User: What is the target, and where on it does the binder sit?

Expert: The target is a bacterial L-rhamnose mutarotase, an enzyme that interconverts the alpha and beta forms of the sugar rhamnose. The site spans a helical stretch, the long loop that follows it, and a little of a nearby strand and its adjoining loop.

User: This is the target sequence: MQRVAQIIRLKPEVIQEYKRIHAAVWPGVLEQIHGSGIRNYSIFLREPENLLFAYFEYHGDDLAADMARMADDPTTQEWWKVTDPMQSPLETIAEGEWWAGAEEVFHTD

And this is the starting design, an 88-residue minibinder: SGEERRERLGAELRVILEKLLLERLGVDATVNVYVLPKGDRLVFYVSVRAYVPASKADIRSVVEDYIRNNGHADAEIIVNVIIAVVQQ

What kind of evidence is there for comparing its variants?

Expert: Every structure and every effect on binding discussed here is computed rather than measured.

User: Is Asn32Arg predicted to make the binder less effective at binding the target?

Expert: Yes, far less effective. In the starting design, Asn32 on the binder's first strand rests against the target's Ser88 and Pro89. With arginine there, no reliable bound arrangement emerges. A long, charged side chain may not fit where the small amide does, though there are no new contacts to confirm this. Asn32 stays.

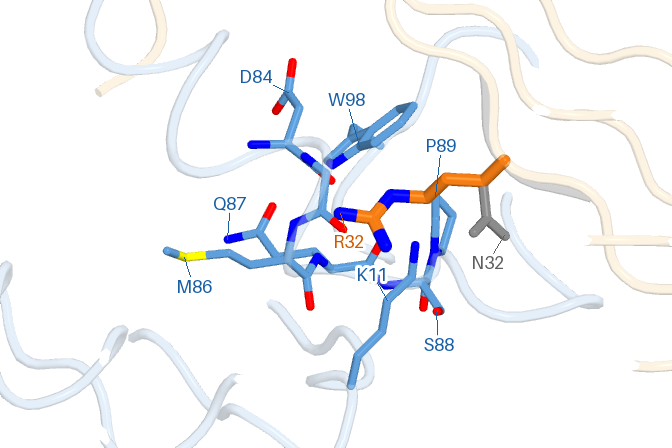
Asn32Arg is laid onto the earlier design's pose, with the old side chain in gray, the new one in orange, and target residues including Lys11, Ser88 and Pro89 in blue. Throughout, dashed lines are the polar contacts of just the one model drawn; the discussion ignores those that don't recur across predictions.

User: Does Tyr34Arg leave the predicted affinity intact?

Expert: Predicted affinity actually rises by a large margin. Tyr34, also on the first strand, hydrogen-bonds to the target's Arg9 and lies against Arg9, Ser88 and Glu91. Arginine instead forms a salt bridge with Glu91. That pairing appears to outweigh both the nearby positive charge of Arg9 and a lost contact between binder Ala84 and target Trp80. This variant becomes the best design so far.

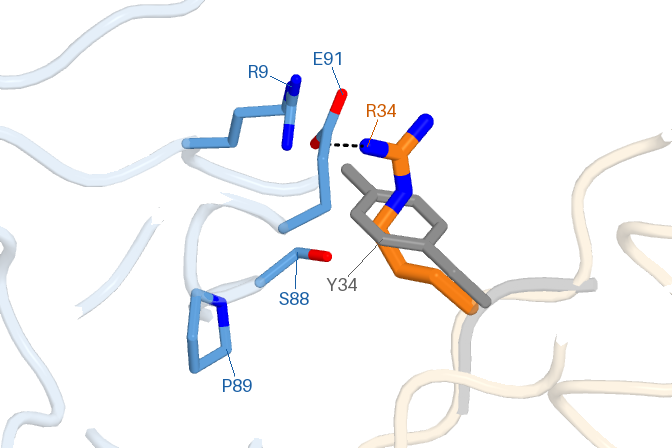
Tyr34Arg is shown with target residues Arg9, Ser88, Pro89 and Glu91.

User: In the predictions, does the Arg49Trp variant still hold onto the target as well as before?

Expert: No, it is expected to hold on far less well. Arg49, on the binder's second strand, forms a salt bridge with the target's Asp84 and lies against Trp80 and Trp98. The variant cannot be placed on the target with confidence. Tryptophan has no charge to offer Asp84, and its rigid ring probably fits poorly where a flexible chain lies. The edit is dropped.

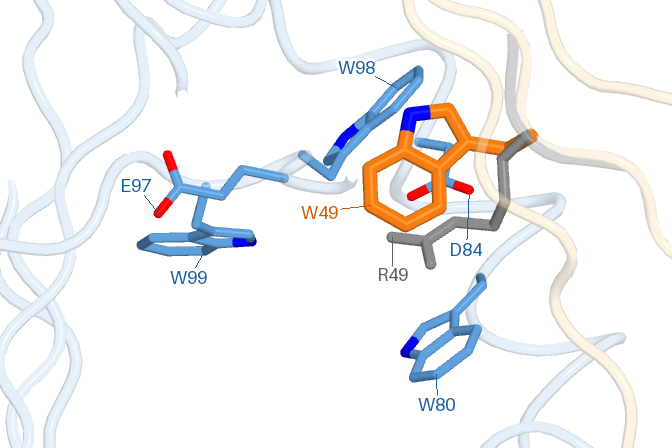
Arg49Trp is laid onto the earlier design's pose near target residues Trp80, Asp84 and Trp98.

User: Is the Ile82Asn variant modelled to bind more tightly or more loosely than the best design so far?

Expert: More tightly, by prediction. Ile82, on the binder's third strand, touches the target's Gly96, Glu97 and Trp98. Asparagine keeps only the Gly96 contact but adds a hydrogen bond to its backbone. Nearby, binder Asn80 trades its bond to the backbone of target Glu97 for one to that of Ala94, and settles against Glu95. A polar amide seems to suit this loop's exposed backbone better than a hydrocarbon does. The edit is carried forward.

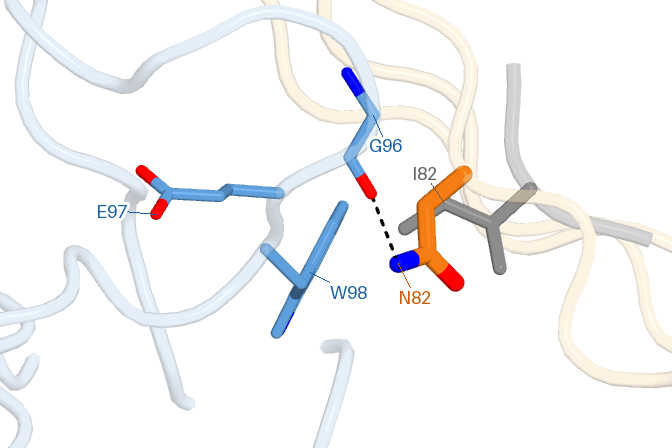
Ile82Asn is shown with target residues Gly96, Glu97 and Trp98.

User: Explain what Arg14Ile + Asn80Lys does to binding.

Expert: The pair enhances predicted binding. Arg14, on the binder's first helix, sits near the target's Lys11, another positive charge, whereas the neutral isoleucine only grazes it. At binder position 80, lysine keeps the contacts with target Ile93 and Glu95, and hydrogen-bonds to the backbone of Ile93 instead of Ala94 and Gly96.

Elsewhere, binder Asn32 gains a hydrogen bond to Lys11, and the backbone of binder Val81 bonds to Glu95 and to the backbone of Gly96. Less repulsion and a better fit to the acidic loop may both help, but neither edit can be credited alone. Both are kept.

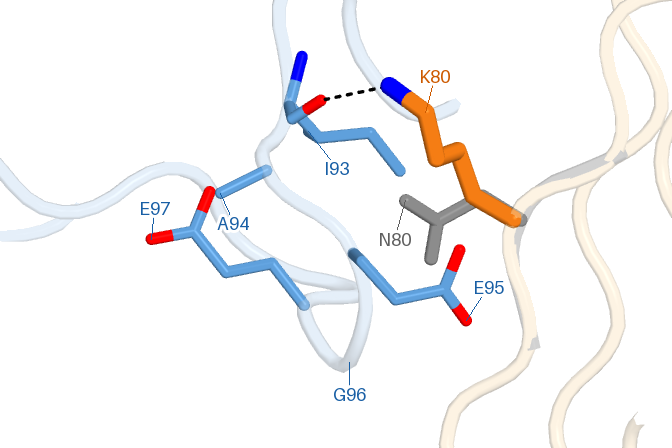
Asn80Lys is shown with the target loop from Ile93 to Glu97.

User: Quick question: does Val86Gln make the binder bind better in the model?

Expert: No, predicted binding stays about the same. Val86 lies in a loop near the binder's end and touches the target's Ala68. Glutamine does likewise, with no hydrogen bond to the target from its amide. Valine stays.

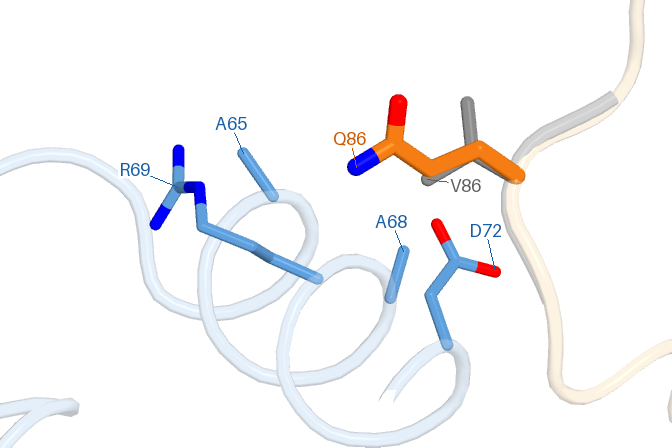
Val86Gln is shown with target residues Ala65, Ala68, Arg69 and Asp72.

User: Is Tyr51Lys + Val86Met expected to render the binder less effective?

Expert: Yes, computed binding is far weaker. Tyr51, in the loop after the binder's second strand, lies against the target's Lys81 and hydrogen-bonds to Asp84, while its backbone bonds to Gln77. Lysine hardly reaches Lys81 or Asp84, and Met86 has no stable contact in place of valine's with Ala68.

Binder Asp28 also loses its salt bridge to target Lys81, Asn32 its bond to Lys11, and Arg49 its contact with Trp80. A positive charge beside Lys81 could be responsible, although this variant alone cannot separate the edits. Neither is kept.

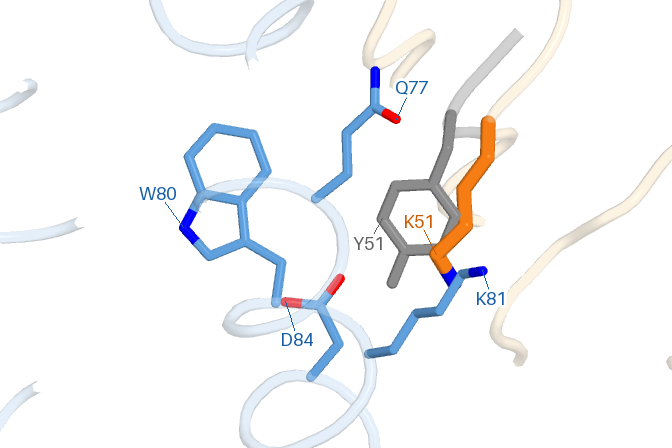
Tyr51Lys is shown with target residues Gln77, Trp80, Lys81 and Asp84.

User: Does Val86Met by itself leave the computed affinity intact?

Expert: Yes, computed affinity is essentially intact. Methionine touches the target's Ala68 just as valine does. This points to Tyr51Lys as the likely source of the previous loss, alone or in combination. The best design so far keeps Val86.

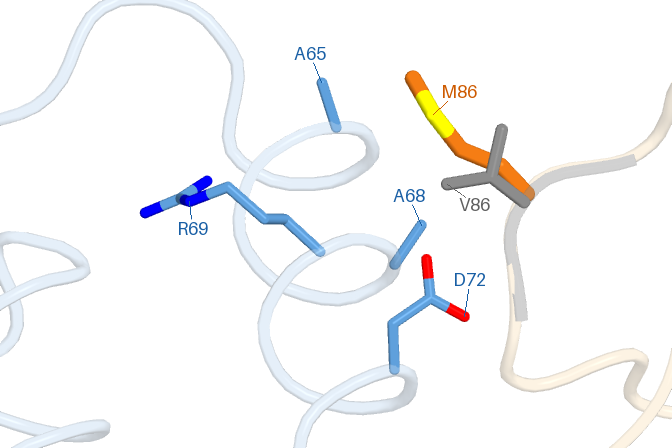
Val86Met is shown with target residues Ala65, Ala68, Arg69 and Asp72.

User: Is the Val81Ile variant predicted to hold onto the target as well as before?

Expert: Yes, about as well. This third-strand binder position bonds to the target's Glu95 and Gly96 through its own backbone, and isoleucine preserves those bonds. That probably explains why a slightly larger side chain matters so little. Val81 stays.

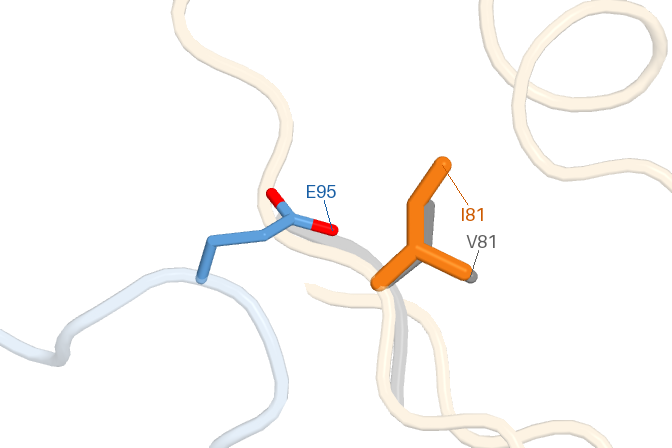
Val81Ile is shown with target residue Glu95.

User: Does the model have the Ser47Tyr variant binding more tightly or more loosely than the best design so far?

Expert: Far more loosely, in the model. Ser47, on the binder's second strand, tucks against the target's Pro89 and Trp98. Tyrosine keeps Pro89 but exchanges Trp98 for Ile93.

The neighbors shift too. Binder Asn32 and Lys80 gain bonds to the target backbone at Gln87 and Glu91, respectively, but Asn32 loses its bond to Lys11, Arg34 its packing against Arg9, and Leu36 its contact with Glu91. The ring probably needs more room than this spot offers, and the edit is dropped.

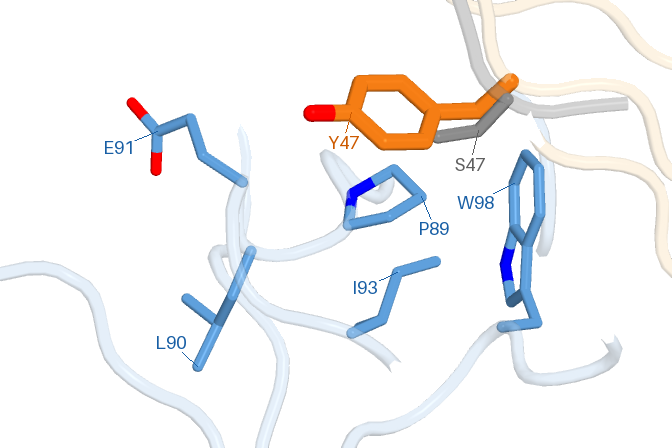
Ser47Tyr is shown with target residues including Pro89, Ile93 and Trp98.

User: Explain what Tyr51Phe does to binding.

Expert: It impairs predicted binding. Phenylalanine still lies against the target's Lys81 and also touches Trp80, but the hydrogen bond to Asp84 and the backbone bond to Gln77 disappear. Binder Val85 also loses contact with target Ala71. Since the edit removes only a hydroxyl, that group seems to help anchor this binder loop. Tyr51 stays.

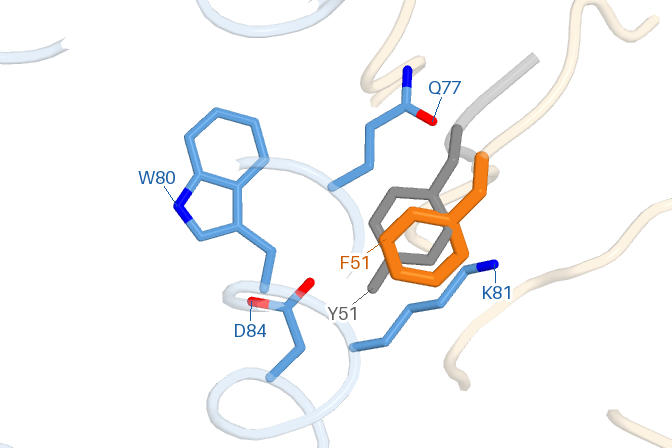
Tyr51Phe is shown with target residues Gln77, Trp80, Lys81 and Asp84.

User: Briefly, does Ser47Ile improve predicted binding?

Expert: No, it is predicted to bind worse. Isoleucine keeps serine's contacts with the target's Pro89 and Trp98 and adds Ile93, while binder Lys80 gains a bond to the backbone of Glu91. However, binder Asn32 loses its bond to Lys11, Tyr51 its backbone bond to Gln77, and Lys56 its salt bridge to Glu95. As with tyrosine, extra bulk here seems to disturb polar contacts elsewhere. Serine is retained.

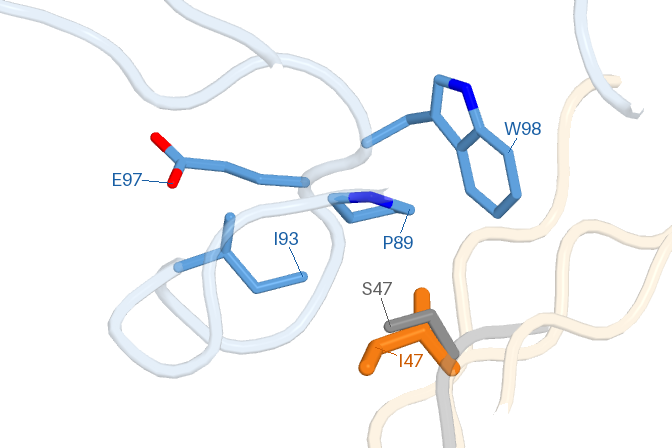
Ser47Ile is shown with target residues Pro89, Ile93, Glu97 and Trp98.

User: Does Thr30Arg + Tyr51Asn render the binder less effective in the predictions?

Expert: Yes, predicted binding is far poorer. Thr30, on the binder's first strand, nestles against the target's Asp84, Pro85 and Trp98, while Tyr51 engages Gln77, Lys81 and Asp84. The variant yields no trustworthy complex, so its contacts cannot explain the result. Arginine may crowd the surface and asparagine may be too short to replace tyrosine, but their shares of the loss are unknown. Both edits are dropped.

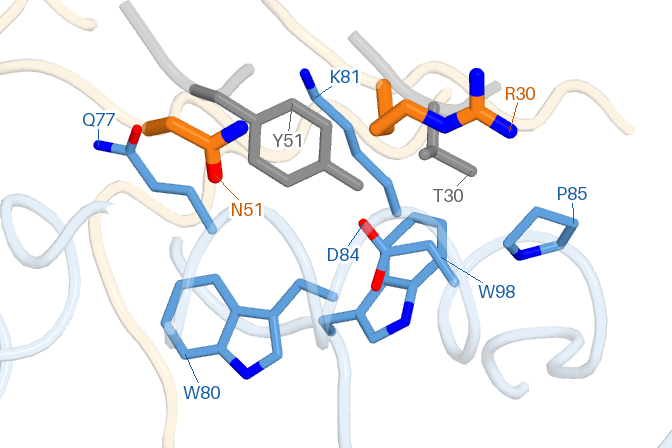
Thr30Arg + Tyr51Asn is shown with target residues including Lys81, Asp84, Pro85 and Trp98.

User: Does Arg49Trp leave predicted affinity intact when made on the current best design so far?

Expert: No, predicted affinity drops sharply. Binder Arg49 still pairs with the target's Asp84 and lies against Trp80 and Trp98, and tryptophan again leaves the binder without a dependable placement. The same result in both backgrounds suggests that arginine's charge and shape matter here. Arg49 stays.

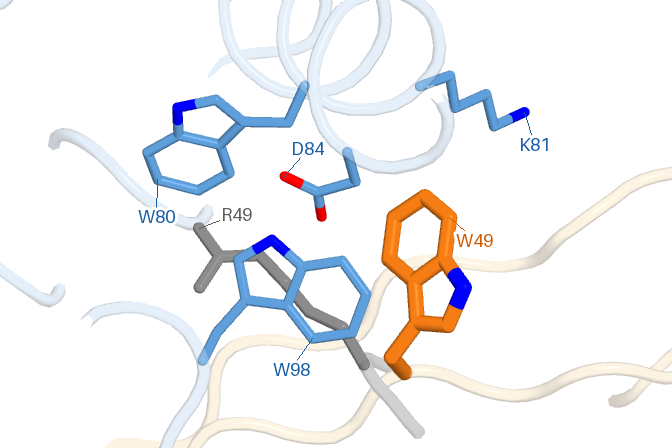
Arg49Trp is shown with target residues Trp80, Lys81, Asp84 and Trp98.

User: Is the Asp28Arg variant expected to hold on as well as before?

Expert: No, its predicted hold is far weaker. Asp28, in the loop before the binder's first strand, forms a salt bridge with the target's Lys81. With arginine, the binder's position is uncertain. Reversing the charge plausibly turns attraction into repulsion, and Asp28 is retained.

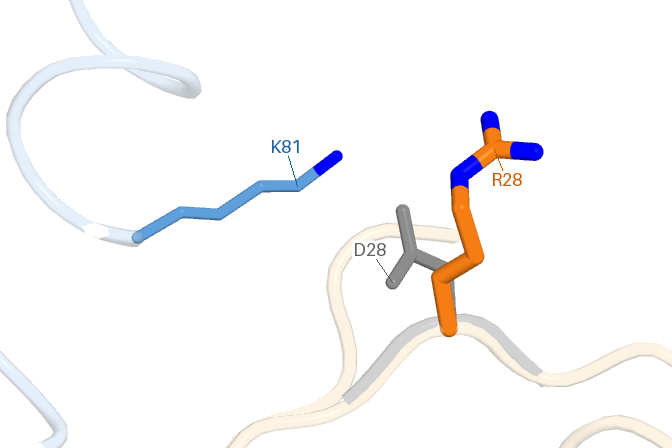
Asp28Arg is laid onto the earlier design's pose beside target residue Lys81.

User: Is the Tyr45Lys + Val85Asn variant computed to bind more tightly or more loosely than the best design so far?

Expert: More loosely, by computation. Tyr45, on the binder's second strand, rests against the target's Glu91, and lysine keeps that contact while adding a salt bridge. Val85, in the binder's terminal loop, touches target Ala71 and Asp72, and asparagine keeps Ala71 while hydrogen-bonding to Asp72.

Binder Arg34 gains a bond to the backbone of target Pro89 and is no longer close to the charge of Arg9, and binder Gln87 reaches target Ala64. Against these apparent gains, binder Asn32 loses its hydrogen bonds to Lys11 and Ser88. That loss may matter, but the contacts do not clearly explain the result or single out either edit. Neither is kept.

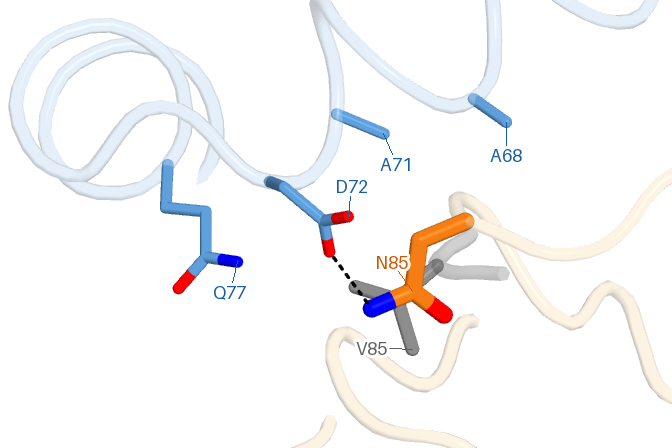
Val85Asn is shown with target residues Ala68, Ala71, Asp72 and Gln77.

User: Which design is best overall?

Expert: The one carrying Arg14Ile + Tyr34Arg + Asn80Lys + Ile82Asn. It is predicted to bind far better than the starting design, and its interface is modelled with confidence.

Its sequence is: SGEERRERLGAELIVILEKLLLERLGVDATVNVRVLPKGDRLVFYVSVRAYVPASKADIRSVVEDYIRNNGHADAEIIVKVNIAVVQQ

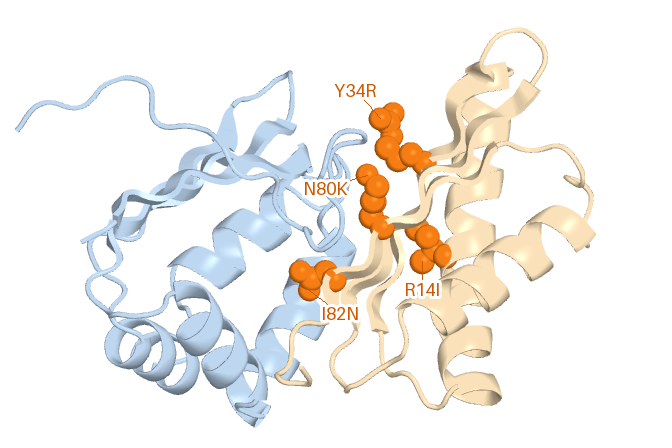
The whole final complex is shown with the target in pale blue, the binder in pale orange, and the side chains that differ from the start as orange spheres.

User: What does this target want from a binder?

Expert: The predictions favor a sheet whose face and adjoining loops match the target's charges locally. Against the helical stretch, that means an acidic residue at binder position 28 for Lys81, arginine at 49 for Asp84 and the neighboring tryptophans, and tyrosine at 51, with a ring for Lys81 and a hydroxyl for Asp84.

Along the target's long loop, they favor arginine at binder position 34 for Glu91 and a small hydrogen-bonding side chain at 82 for the backbone of Gly96. Binder Lys56 and Arg60 pair with target Glu95, and lysine at 80 together with a neutral residue at 14 is favored as a combination. In the middle of the binder's face, compact Asn32 and Ser47 are preferred against target Pro89. Binder Thr30 also sits in the interface, though no variant isolates its role.

The predictions argue against bulk at binder positions 32 and 47, a positive charge facing target Lys81, tryptophan at 49, and removal of the hydroxyl at 51. Binder positions 81 and 86 tolerate the edits tried without benefiting from them. A new contact is best weighed against the hydrogen bonds and salt bridges lost elsewhere in the interface.